A phenylalanine sits on an exposed strand of our target, the endoribonuclease YbeY from Sedimentisphaera. Our 78-residue minibinder lays its first strand alongside that one and rests a helix on the neighbouring surface. All the structures and binding effects here are computed, not measured, and they may be mistaken.

The target: MRNLTEFACERLELEDAFISIAVVGDEAVSEVHRLFMADDKTTDVISFDLTEPEGGEVNFEIIVNYQMAARTAEDMPHSAEDELMLYLLHGLLHNLGFDDTTEEAFHKMHKEEDDILEEFGVGRIFGERKFEPKG

The starting binder: GKKYEIDVGEFSDIIELFIHLAKNLARRYDNKEVYFEQDSDDLLVIRVEYDKNGKRREIIIRFKREDGKWYVESLELR

Backbone model:
Amino acid sequence: MRNLTEFACERLELEDAFISIAVVGDEAVSEVHRLFMADDKTTDVISFDLTEPEGGEVNFEIIVNYQMAARTAEDMPHSAEDELMLYLLHGLLHNLGFDDTTEEAFHKMHKEEDDILEEFGVGRIFGERKFEPKG
Amino acid sequence: GKKYEIDVGEFSDIIELFIHLAKNLARRYDNKEVYFEQDSDDLLVIRVEYDKNGKRREIIIRFKREDGKWYVESLELR
């Protein structure tokens, strides 16, 4: 987690930053989601940009769901830890302006995630997963 | 060069998670203090106080327990 985050920051040419990664389960993710996103579904990652409006050091909070990573990896050729690394990058890219709300943005974002993971030496983790419109 | 400070934590407890989030919101500010007040077995109030630009500010988190589980009732910035 720490080494991947540092690698990604350098690869993405991020300025000086503080990045906090909180590894949690379904209940914590659901509660954070309920308070800030108007529904209580479980999800893989939640990310916050806590940088002060007046600027300064980048301050990101990335909350990753280890229980979802474990369940997802059961049906995949990679480990739960590899899946969790994917969630971390997804949260980081969201804070940097990527989104996955359209099919084009979805593919661009997940290609960037896999490119970073491959360059880091983990391999391509997201792979050929399909865009699923909100539902 | 550029510098990155990276913190990794594991949280199985919603109360500890939200204290952590509140402290990170106040990361750049001085004189941080955390206060706990438990009004009953099912009601917990946590205040994170800090100094911002010469003014004392606080983040107030209210936790309620129902059916054996804690949830966040409210989060306020003052």

Each step mutates the best design so far, which we call the template.

## Step 1

Following D7N+L17A+L25W+V72E, the binder is predicted to bind far less tightly. In the template, its Leu17, Leu25 and Val72 touch target Val24, Leu50 and Leu35 respectively, while Asp7 pairs with the target's strand. The variant has no reliable modelled position, so we cannot assign blame.

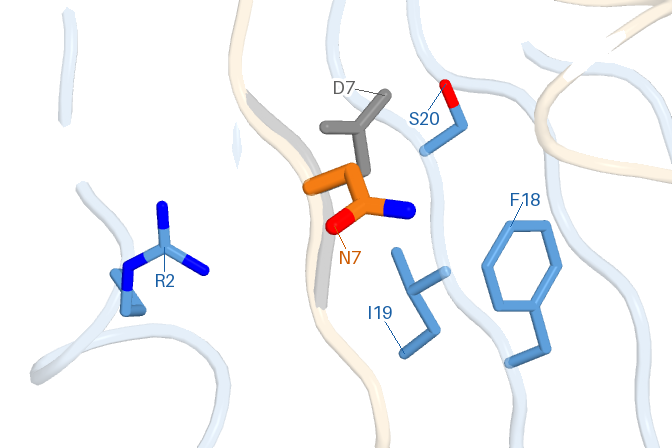
D7N near target Phe18 and Ile19, with the old side chain gray, the new one orange and the target blue. Only one of the repeated predictions is pictured each time, with dashes for its possible hydrogen bonds; the description keeps to bonds found in a majority of the models.

## Step 2

The K3H+G9M+H20N+R28N variant is modelled as about as good a binder as the template. Binder positions 3 and 9 keep their backbone hydrogen bonds, which need no particular side chain. Asn20 loses histidine's bonds to target Ser20 and Glu61, and Asn28 loses arginine's contacts with target Glu52 and Gly55. We keep the template.

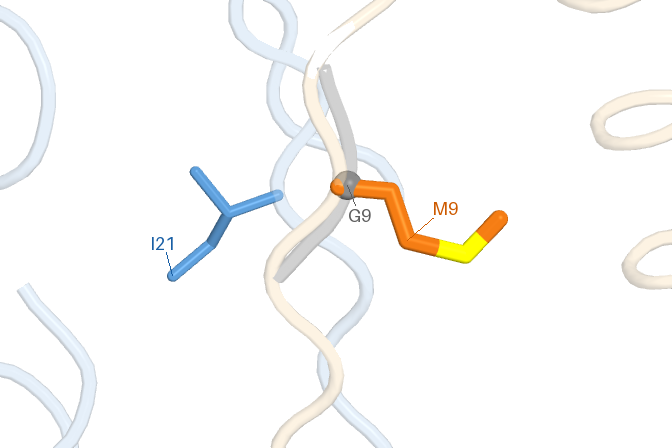
G9M beside target Ile21.

## Step 3

K3E+F11Y+K52E+L75I is predicted to be roughly affinity-neutral, and is not adopted. Binder Glu3 keeps its backbone bonds, Tyr11 covers target Ala22 as phenylalanine did, and position 75 stays peripheral. Reversing the charge of binder Lys52 removes its salt bridge to target Glu52, suggesting that this bridge is dispensable.

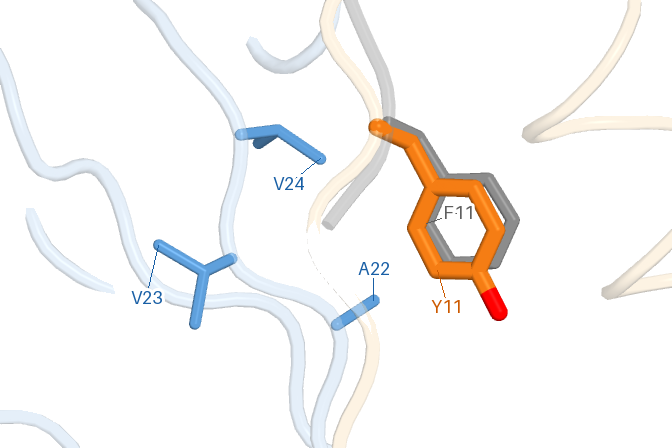
F11Y with target Ala22, Val23 and Val24.

## Step 4

Carrying K2E+E5R+F11L+V72I, the binder forms a far weaker predicted interaction. The original residues at 2, 5, 11 and 72 touch target Leu14, Phe18, Ala22 and Leu35 respectively. Arginine might seem to suit nearby target Glu57, but the complex is too uncertain to reveal what any replacement does.

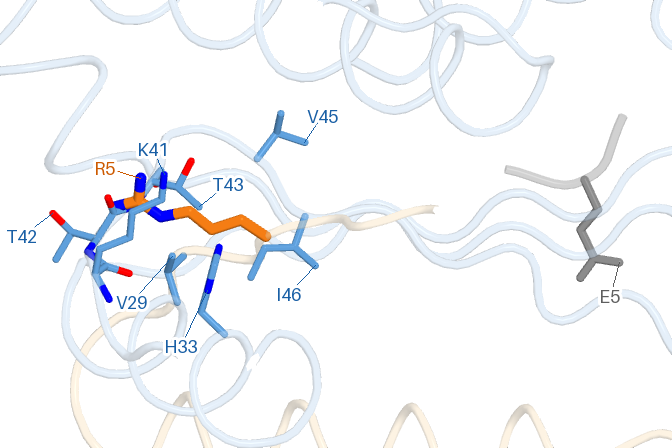
E5R, with the variant laid onto the template's pose and target Val29, His33 and Lys41 among the residues drawn.

## Step 5

Versus the template, G9M+N24L+R27M+V72H is probably much the weaker binder, and again it cannot be placed reliably. Leucine cannot make binder Asn24's side-chain hydrogen bonds to target Ser20 and Glu61, nor methionine Arg27's salt bridge to target Glu57. G9M was tolerated earlier, so suspicion leans toward the other three.

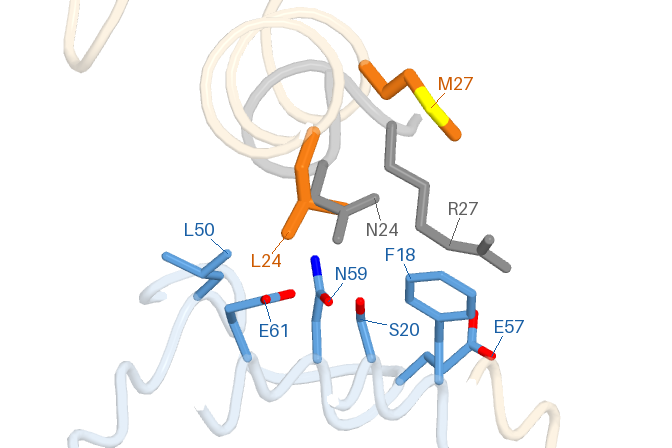
N24L and R27M amid target Phe18, Ser20, Glu57 and Glu61.

## Step 6

With K2I+E10R+F18Y+R27Q, we expect much looser binding. Binder Ile2 lets go of target Glu13 and Leu14, and Gln27 loses the bridge to Glu57, although Arg10 gains one to target Glu81. Binder Tyr18 still meets target Val32, Leu35 and Phe36, where its hydroxyl may suit the oily surface poorly.

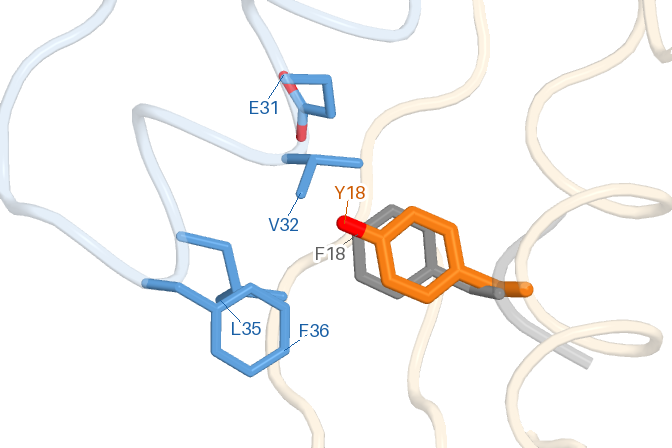
F18Y against target Val32, Leu35 and Phe36.

## Step 7

The K2H+N24T+R27H+R28Q variant is predicted to be a better binder, and becomes the template. Binder His2 trades a hydrogen bond to target Glu13 for one to Asp16, and lies against Leu14 and Glu15. Thr24 loses the bond to target Ser20 but keeps those to Asn59 and Glu61, adding packing against Leu50 and Glu61.

Meanwhile, binder His27 stays on target Phe18 without the Glu57 bridge, and Gln28 only grazes target Glu52. The new packing may outweigh these losses, though no single mutation can claim the credit.

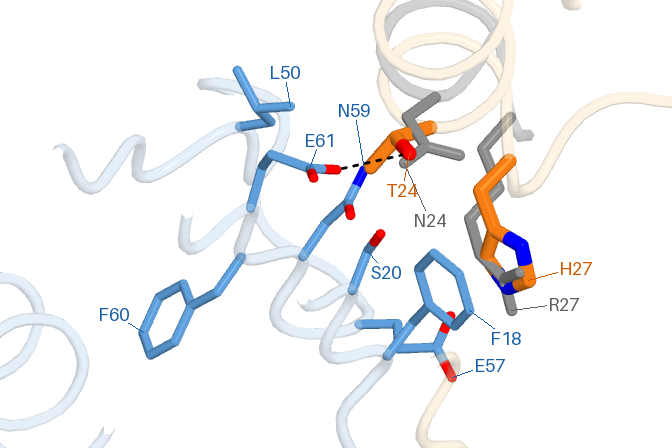
N24T and R27H with target Phe18, Leu50, Glu57 and Glu61.

## Step 8

V72P is a predicted affinity-enhancing change, and we carry it forward. On the binder's fifth strand, valine touched target Leu35 and made backbone hydrogen bonds to Glu31 and Arg34. Proline, lacking an amide hydrogen, keeps only the Arg34 bond and rests against Glu31. Binder Tyr71 and Leu75 now reach target Glu31 and Phe36 respectively, so the rigid ring may seat this segment better.

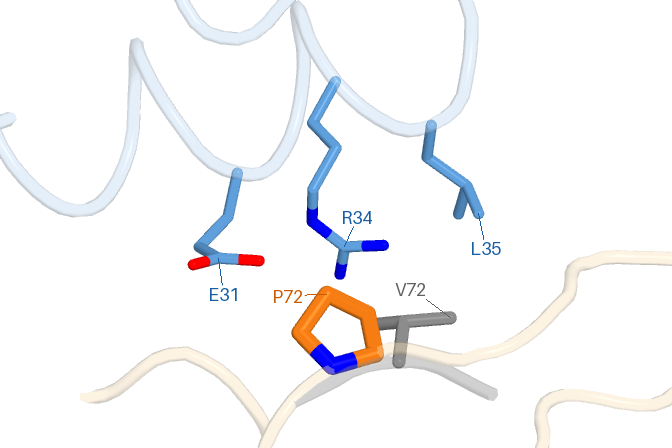
V72P beside target Glu31, Arg34 and Leu35.

## Step 9

Carrying I6T+D7E+Y29H+K69F, the binder roughly matches the template in predicted strength. Its Thr6 keeps target Arg2 and Thr5 but loses Glu6, Glu7 preserves strand pairing, and His29 still hydrogen-bonds to target Glu52. Phe69 gives up lysine's salt bridge to target Glu27, with no evident net cost. The template stays.

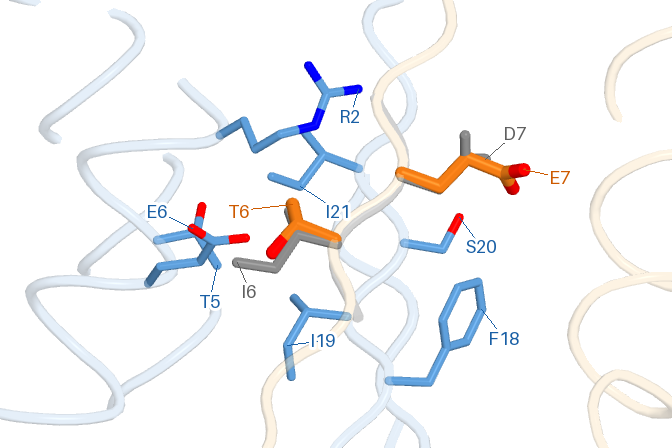
I6T and D7E near target Arg2, Thr5 and Phe18.

## Step 10

E5D+F18G+Y29H+E73I is probably a far weaker binder than the template. Binder positions 5 and 29 keep their contacts, and 73 remains marginal. Gly18, however, abandons target Val32, Leu35 and Phe36. Removing that ring, and putting flexible glycine into a helix, is the likeliest cause.

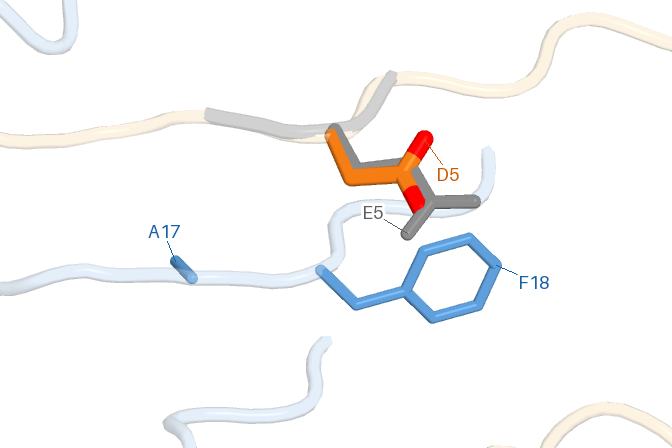
E5D beside target Ala17 and Phe18.

## Step 11

Following F11I+F18Y+H20P+L25V, predicted binding drops sharply, leaving no dependable arrangement to inspect. These binder positions ordinarily meet target Ala22, Leu35, Glu61 and Leu50, respectively. Proline at 20 could distort the helix, but we cannot separate that from its companions.

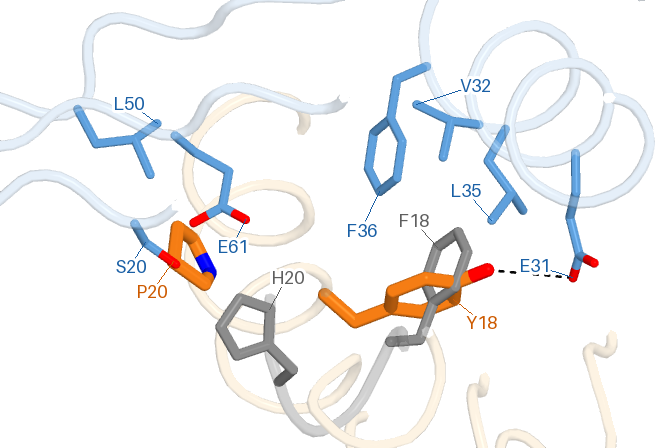
F18Y and H20P facing target Ser20, Leu35, Phe36 and Glu61.

## Step 12

The E10S variant is expected to bind about as well as the template, which we retain. Binder Glu10 lay against target Val23, and the shorter serine hardly reaches it, so that contact seems to contribute little.

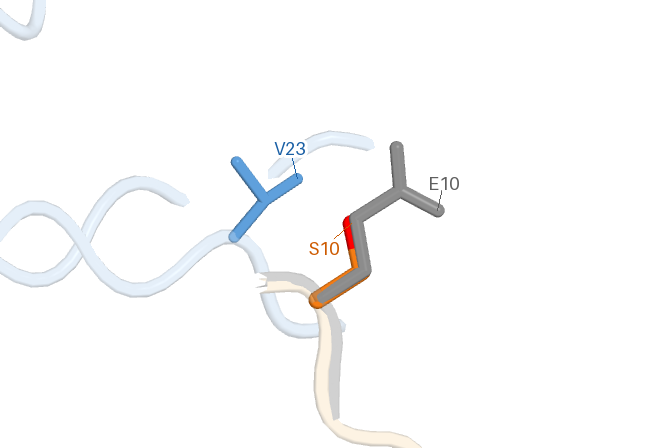
E10S next to target Val23.

## Step 13

D7K is essentially affinity-neutral in the model, and is left behind. Like aspartate, binder Lys7 touches target Phe18 and makes backbone bonds to Ile19 and Ile21. Pairing here appears indifferent to charge.

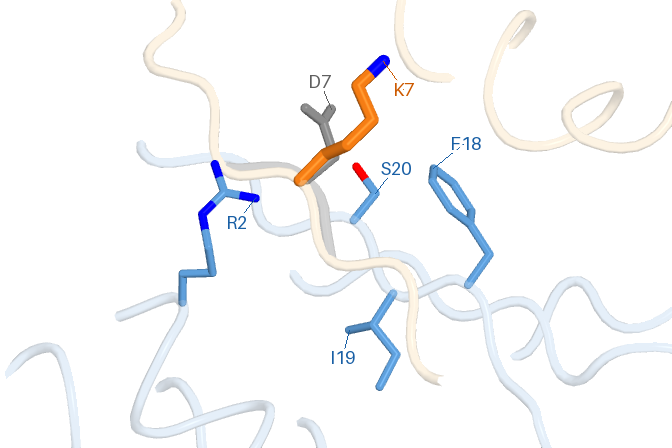
D7K with target Phe18, Ile19 and Ser20.

## Step 14

Carrying L17A alone, the binder makes a far weaker predicted interaction. Its helical Leu17 sat against target Val24, which alanine scarcely reaches. Binder Phe18 also loses target Phe36, despite some new contacts nearby. Leucine's bulk probably fills a hydrophobic gap and positions the helix, and its loss may also explain step 1.

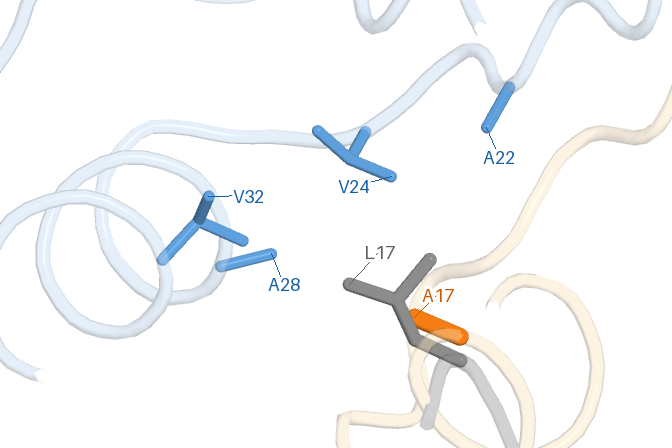
L17A among target Ala22, Val24, Ala28 and Val32.

## Step 15

Versus the template, G9R+F18Q+K69R+E73Y is probably much the weaker binder, with no trustworthy placement. Binder Gly9 ordinarily pairs with the target's strand, Lys69 bridges to target Glu27, and Glu73 is marginal. Polar glutamine at binder position 18 would suit the target's hydrophobic helix face poorly, making it a plausible but unproven cause.

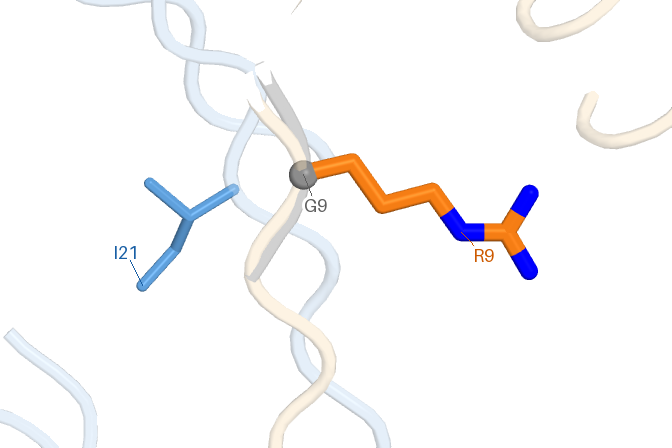
G9R beside target Ile21.

## Step 16

With L25I, the binder is predicted to hold about as tightly as the template. Isoleucine contacts target Leu50 just as leucine did, so either shape seems adequate, and we keep leucine.

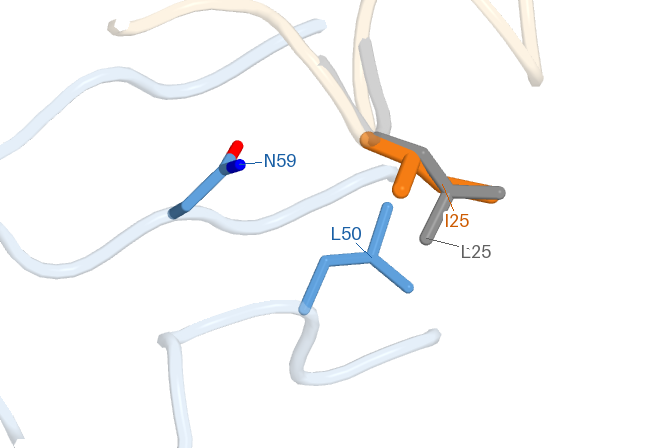
L25I near target Leu50 and Asn59.

## The design and the site

Our best design comes from step 8, carries K2H+N24T+R27H+R28Q+V72P, and is predicted to bind far better than the start.

Its sequence: GHKYEIDVGEFSDIIELFIHLAKTLAHQYDNKEVYFEQDSDDLLVIRVEYDKNGKRREIIIRFKREDGKWYPESLELR

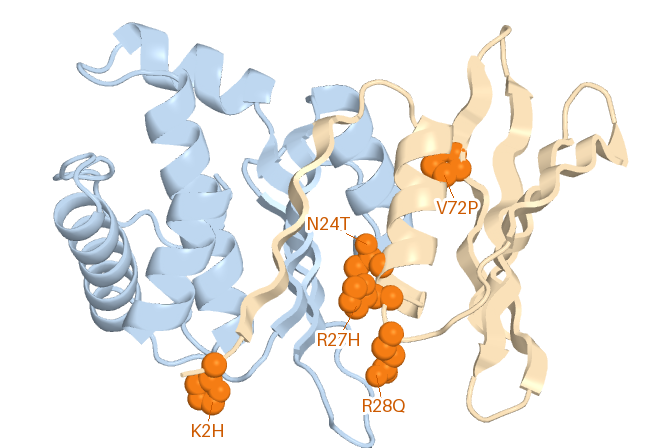
The final complex, with the target pale blue, the binder pale orange and side chains that differ from the start as orange spheres.

So what does this target want? The predictions favor a binder strand paired by its backbone with target Ala17 through Val23, with some side-chain freedom at binder positions 3, 7, 9 and 10. On the helix, they favor leucine at 17 against target Val24, phenylalanine at 18 against Val32, Leu35 and Phe36, and leucine or isoleucine at 25 against Leu50.

They also favor proline at binder position 72 beside target Glu31 and, as a group, His2, Thr24, His27 and Gln28, with threonine offering both packing and hydrogen bonding at target Glu61. Peripheral salt bridges look optional. The predictions argue against shrinking binder Leu17 to alanine, and against replacing binder Phe18: every variant that changes it fares far worse, though none changes it alone.